# Shaping a minibinder against a PemK-like protein

Our target is a PemK-like protein from Veillonellaceae.

Target sequence: MIGWYCIATFPYYDNQNNRNAFKRRPMLVIGQADTSDFVTLPISKVSYRENIDIEYDIAIQIADYPRMQSRSDSYVRTHKQTITHRADITRSVVNVKEEYSDLWLEILSKVEDFQRKLTNTGLE

Starting binder: NPDNRRSFSWMGELADAWDSPEFGRRAREYADEIERYLRRHPRASRFARALLEAQRRQLRELARRSQ

Folding the sequences together gives this model.
Amino acid sequence: MIGWYCIATFPYYDNQNNRNAFKRRPMLVIGQADTSDFVTLPISKVSYRENIDIEYDIAIQIADYPRMQSRSDSYVRTHKQTITHRADITRSVVNVKEEYSDLWLEILSKVEDFQRKLTNTGLE
Amino acid sequence: NPDNRRSFSWMGELADAWDSPEFGRRAREYADEIERYLRRHPRASRFARALLEAQRRQLRELARRSQ
């Protein structure tokens, strides 16, 4: 699973329509956490441009990465590392580590840089 | 699903919310969630354990400074 761009689906209650619903969350698997858990990065639109992190959001334009089959231009959010249970992954789309290796290496570099930034911020 | 925090993504939100009045509380809550995850998963991979322990230490320090 490492390197795979996936779709995770999470249940939630839709208060507006008074019913159960599901959130679709595209994400990239960057590591194994435990037997049934992955370390993942979200890939999504950023609804408010002021929330785009120039340093850690990596733009994914549809035209540049056609095999990702993205619904819209989006960002890999390398600073929003997540633990995702395998049971929440409903579709595996493309292996970014294999098919888009330069993008893969850039993503991992940003993940490492973000961890260092947090260490430095915590020391101040 | 109150005890099934299988997924969490909070580090970027905390970085963006540095000046938020809720920052210290959120940082402490997420550090506690990481601690619970690590206790429940003693066999977590070296990669995930190193990541989560670093994040927990950062969050505890940030929460302490916001008090």

Every structure and every verdict on binding here comes from prediction, and none from experiment.

## 1. Ser9 to Glu

We begin in the binder's strand with Ser9 to Glu, and the variant ranks lower than the start. The change adds a negative charge, but neither design docks convincingly, so we have no contacts to interpret. The start remains our template, the design we build on.

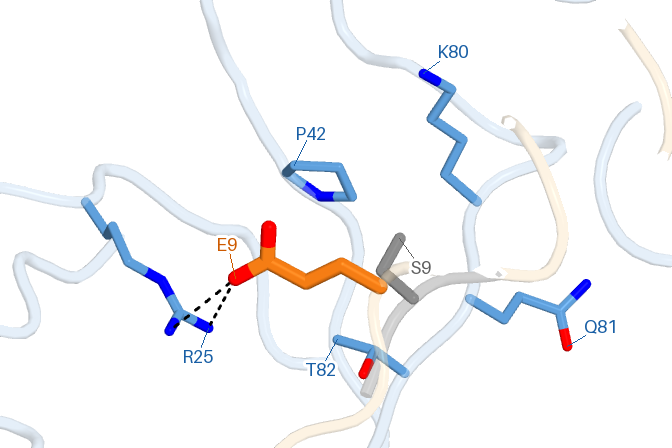
Ser9 to Glu, with the old side chain gray, the new one orange, and target residues including Lys80, Gln81 and Thr82 blue. Throughout, dashed lines are the polar contacts of just the one model drawn; the text goes by what most predictions agree on, which may be fewer bonds.

## 2. Tyr37 to Phe, Ser66 to Gln

Next we pair Tyr37 to Phe, in the binder's first helix, with Ser66 to Gln, in its second, and predicted binding is reduced. One removes a hydroxyl and the other lengthens a polar side chain. Still lacking a reliable pose, we cannot say which matters. The template stands.

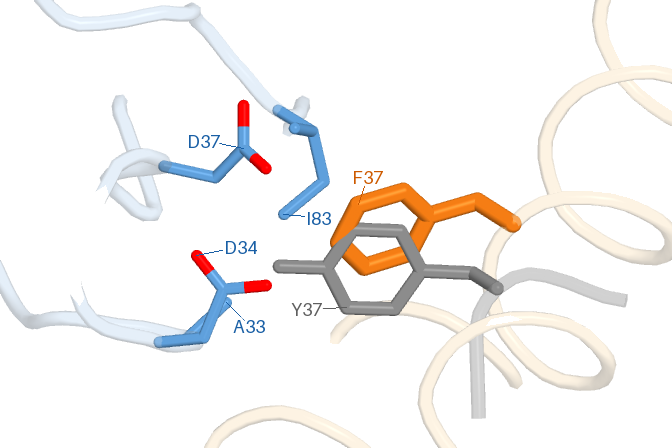
Tyr37 to Phe, with target Ala33, Asp34, Asp37 and Ile83.

## 3. Ser45 to Thr, Gln55 to His

With Ser45 to Thr in a binder loop and Gln55 to His in the second helix, the variant scores far above the template. Now we have a pose to read. Thr45 rests against target Gln32 and Ala33, hydrogen-bonds to the backbone of Gln32, and pairs backbone to backbone with Ala33. Binder His55 hydrogen-bonds to target Gln81 and lies against Leu118.

Threonine's extra methyl may steady the loop, while histidine offers both polar atoms and a flat face for packing. We cannot divide the credit, and both changes enter the template.

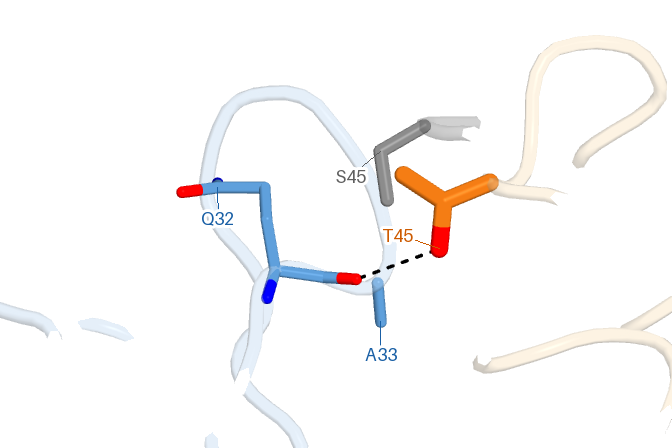
Ser45 to Thr, with target Gln32 and Ala33.

## 4. Trp18 to Arg, Gln58 to Ala

Combining Trp18 to Arg with Gln58 to Ala is computed to be favorable. Binder position 18, in a loop, holds no lasting contact before or after. On the second helix, Gln58 meets only target Leu118, whereas Ala58 also meets Thr121. The binder shifts, bringing its Leu62 onto Thr121, while its His55 loses the hydrogen bond to target Gln81.

A smaller side chain plausibly lets this helix settle closer to the target's, although Arg18 could contribute too. We carry both forward.

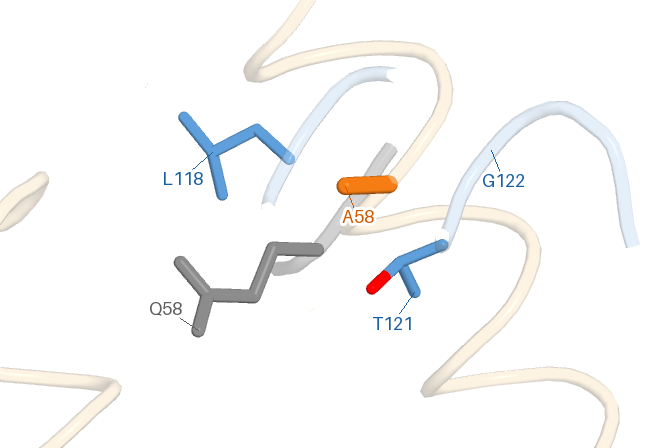
Gln58 to Ala, with target Leu118, Thr121 and Gly122.

## 5. Ala54 to Ser

Ala54 to Ser, also on the second helix, leaves predicted binding essentially unchanged. The alanine only grazes target Gln115, Leu118 and Thr119, and the serine gains a hydrogen bond to Gln115. That bond may simply replace ones both partners would make with water. We keep alanine.

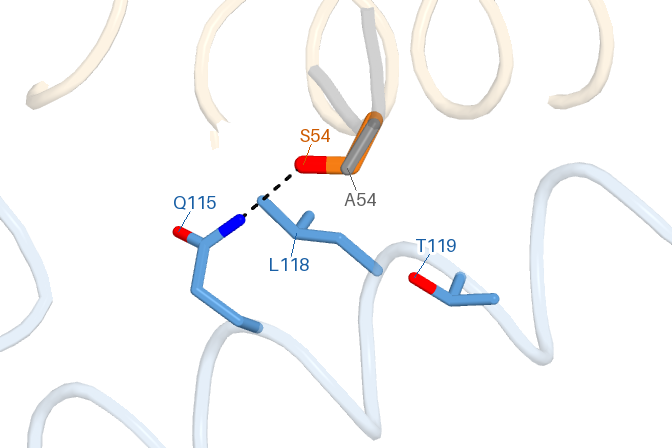
Ala54 to Ser, with target Gln115, Leu118 and Thr119.

## 6. Phe8 to Trp, Ala58 to Glu

Now take Phe8 to Trp together with Ala58 to Glu: predicted affinity is far lower. In the binder's strand, either ring sits against target Ile83, and Trp8 adds a backbone hydrogen bond to it. Glu58, however, lets go of target Leu118 and Thr121, and binder Leu62 leaves Thr121 as the pose moves.

Gains elsewhere, including a salt bridge from binder Arg6 to target Asp88, do not compensate. I suspect the charge beside a nonpolar leucine, but this pair cannot establish that. Neither change stays.

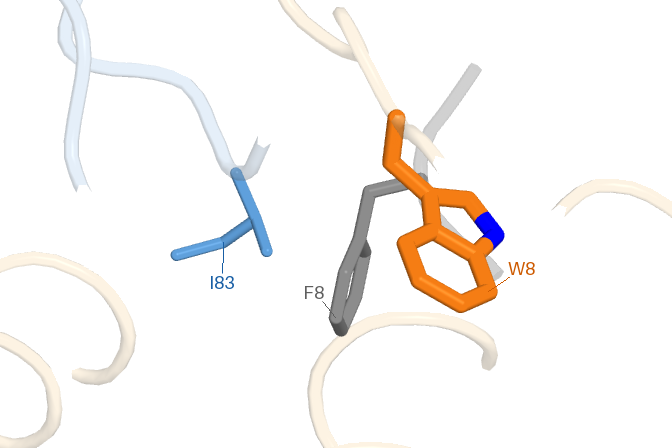
Phe8 to Trp by target Ile83, with the old binder overlaid on the new pose.

## 7. Arg5 to Lys, Ala58 to Pro

The variant carrying Arg5 to Lys and Ala58 to Pro scores below the template. Binder Arg5, in a loop, leans on target His85, a contact the shorter lysine does not hold. Pro58 keeps target Leu118, but both it and binder Leu62 lose Thr121. Proline lacks the backbone NH a helix needs, so distortion is a reasonable guess, though the lysine may share the blame. The template is retained.

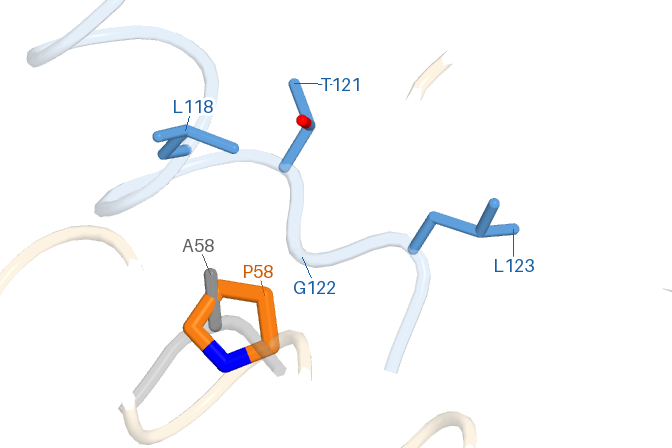
Ala58 to Pro, with target Leu118, Thr121, Gly122 and Leu123.

## 8. Leu62 to Phe

Further along the second helix, Leu62 to Phe ranks about level with the template. Both side chains rest on target Thr121, suggesting room for a larger hydrophobic group but no reward for it. Leucine stays.

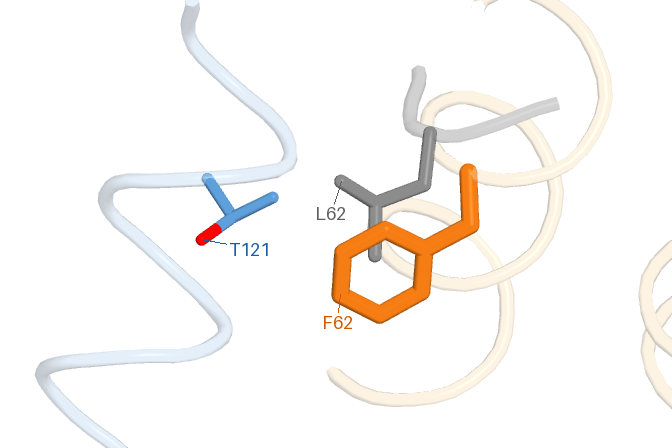
Leu62 to Phe, with target Thr121.

## 9. Asp16 to His, Ala58 to Pro

Pairing Asp16 to His with Ala58 to Pro is computed to be unfavorable. The binder's loop aspartate forms a salt bridge with target Lys80; histidine, lacking the negative charge, finds no stable partner. Pro58 again keeps target Leu118, while it and binder Leu62 lose Thr121. Either loss could matter, and we adopt neither change.

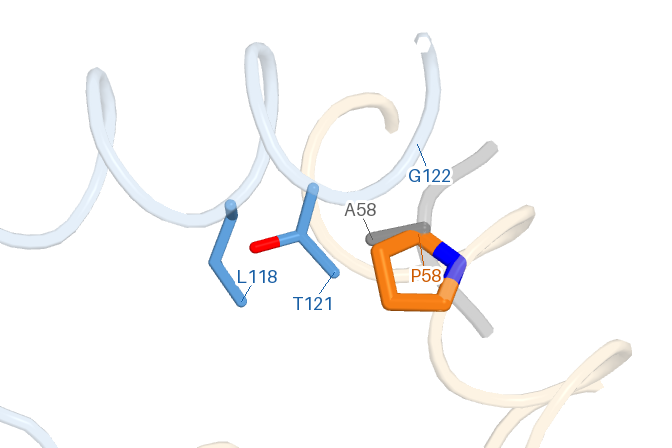
Ala58 to Pro, with target Leu118, Thr121 and Gly122.

## 10. Trp10 to Phe

Just past the binder's strand we change Trp10 to Phe, and predicted affinity is higher. Tryptophan has no persistent contact here. Phenylalanine nestles against target Gln81, Thr82 and Ile83, and its backbone hydrogen-bonds to that of Gln81.

Notice how the neighbors follow: binder Met11 reaches target Phe114, while binder Ala15 touches target His79 and Asp16 hydrogen-bonds to it. Binder His41 and Leu51 give up their packing on target Asp34 and Gln81, respectively. The smaller ring seems to fit where the bulkier one cannot, seating the whole loop. Phe10 joins the template.

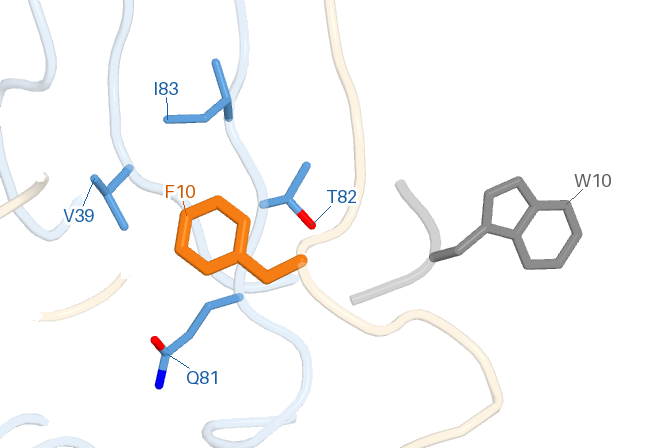
Trp10 to Phe among target Val39, Gln81, Thr82 and Ile83, with the old binder overlaid on the new pose.

## 11. Phe10 to Thr, Ala44 to His

Two loop changes, Phe10 to Thr and Ala44 to His, rank far lower. Binder position 44 only brushes target Ala33 and Asp34 either way. Thr10 loses the ring's hold on target Gln81 through Ile83, and binder Ala15 and Asp16 release target His79.

That points toward the missing ring. Still, binder Thr45 also stops packing against target Ala33, so we cannot clear its neighbor His44. We drop both changes.

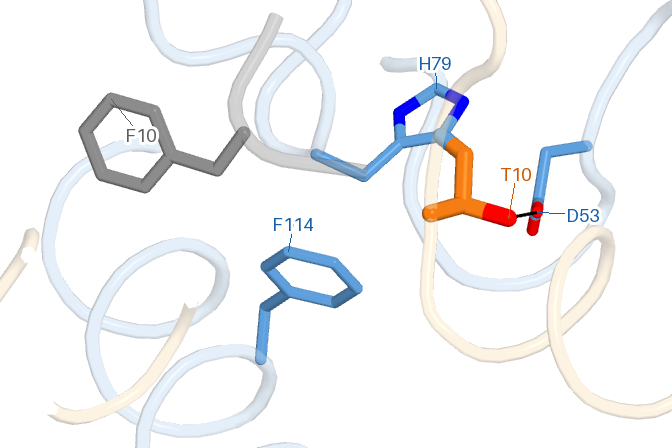
Phe10 to Thr and target Asp53, His79 and Phe114, with the old binder overlaid on the new pose.

## 12. Leu62 to Val

With Leu62 to Val alone, predicted binding is sharply reduced. Leucine touches target Thr121, and valine no longer does. The effects travel: binder Ala15 and Asp16 lose target His79, and binder His55 comes off target Gln81. Since leucine and phenylalanine both serve here, valine is probably too short, and its branching next to the backbone also suits helices less well. We keep Leu62.

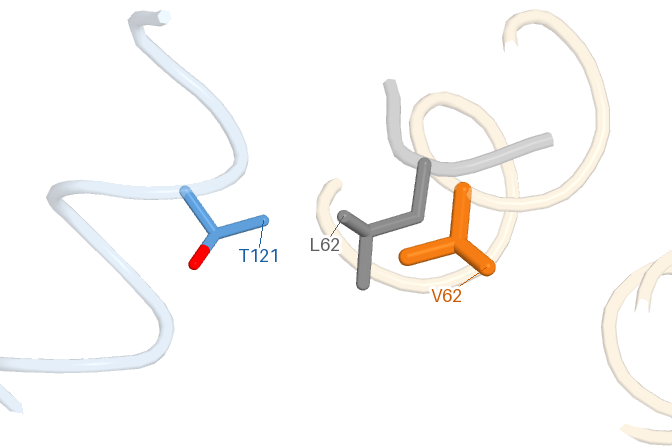
Leu62 to Val, with target Thr121.

## 13. Arg43 to Lys

Arg43 to Lys scores about the same as the template. This binder loop position keeps its positive charge and only skims target Ala33 and Asp34 in both designs, so little appears to be at stake. Arginine remains.

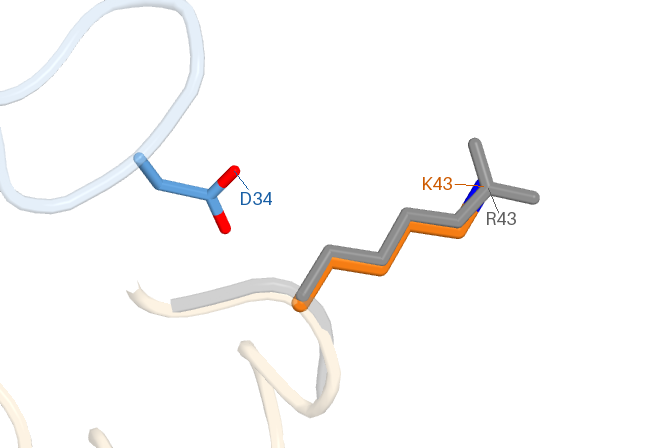
Arg43 to Lys, with target Asp34.

## 14. Ala50 to Leu

Back on the second helix, Ala50 to Leu leaves predicted affinity about where it is. Like alanine, leucine makes only glancing contact with target Gln115, so its added bulk seems to go unused. Binder His41 regains its packing against target Asp34 without evident benefit. The template keeps alanine.

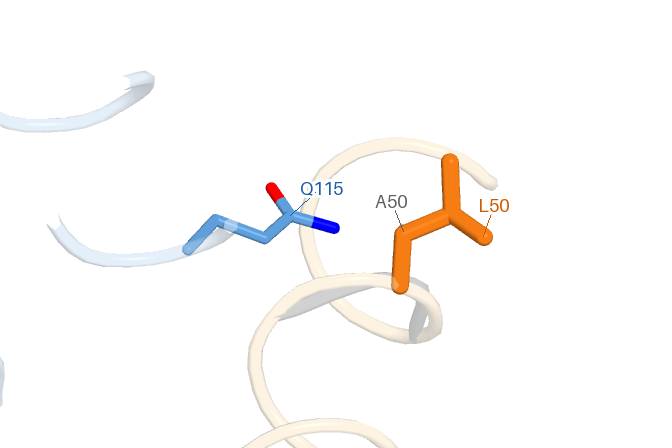
Ala50 to Leu, with target Gln115.

## 15. Gly12 to His, Ala15 to Ile

When we enlarge two binder loop residues, Gly12 to His and Ala15 to Ile, the variant ranks lower. Gly12 scarcely meets target Lys80, whereas His12 lies against target His79 and Phe114. Position 15 trades target His79 for Lys117, and the second helix gains some packing too.

But binder Phe10 loses its backbone bond to target Gln81, and binder Asp16 loses its links to target His79 and Lys80. The extra bulk may displace polar contacts worth more than it adds. We take neither change.

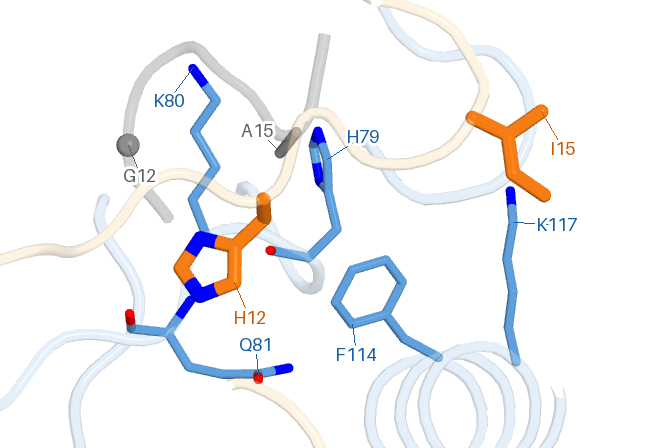
Gly12 to His and Ala15 to Ile among target His79, Lys80, Gln81, Phe114 and Lys117, with the old binder overlaid on the new pose.

## 16. Phe8 to His

In the binder's strand, Phe8 to His scores below the template. Histidine preserves the backbone hydrogen bond with target Ile83 but not the packing against it. Nearby, binder Phe10 loses its backbone bond to target Gln81 and its packing on Gln81 and Thr82. A more polar ring is likely a poorer partner for isoleucine, so Phe8 stays.

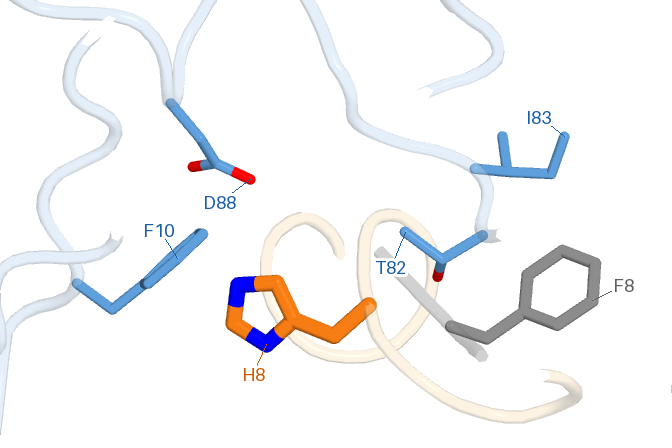
Phe8 to His, with target Phe10, Thr82, Ile83 and Asp88.

## What this target wants

Our best design is variant 10, which ranks far higher than the start and has a confidently predicted interface. It carries Trp10 to Phe, Trp18 to Arg, Ser45 to Thr, Gln55 to His and Gln58 to Ala.

Final binder: NPDNRRSFSFMGELADARDSPEFGRRAREYADEIERYLRRHPRATRFARALLEAHRRALRELARRSQ

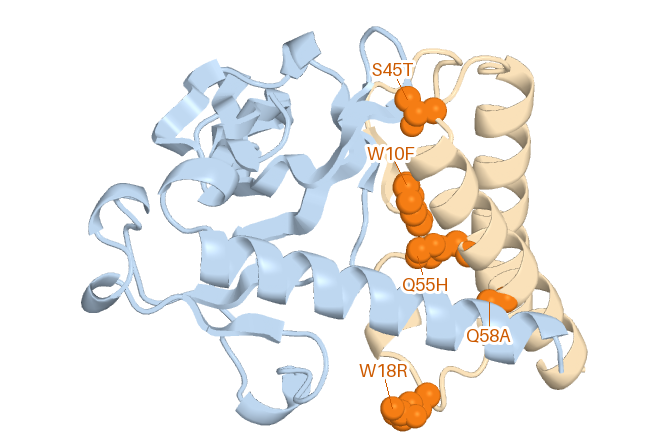
The final complex, with the target pale blue, the binder pale orange, and side chains that differ from the start as orange spheres.

Along target Gln81 to Ile83, the predictions favor phenylalanines at binder positions 8 and 10, combining backbone pairing with nonpolar packing. In the following loop they favor small residues at 12 and 15, and an aspartate at 16 for target His79 and Lys80, though that evidence comes from paired changes.

Binder Thr45 holds target Gln32 and Ala33, while binder His55 lies against target Gln81, Phe114 and Leu118; these two are favored as a pair. Facing target Leu118 and Thr121, the binder's helix does best with a small alanine at 58 and a hydrophobe with leucine's reach at 62. The changes tried at peripheral positions 43, 50 and 54 make little difference.

For predicted affinity, then, avoid histidine at binder position 8, tryptophan at 10 and valine at 62. Be wary too of threonine at 10, glutamate or proline at 58, and any bulk that buys packing at the price of the loop's polar contacts.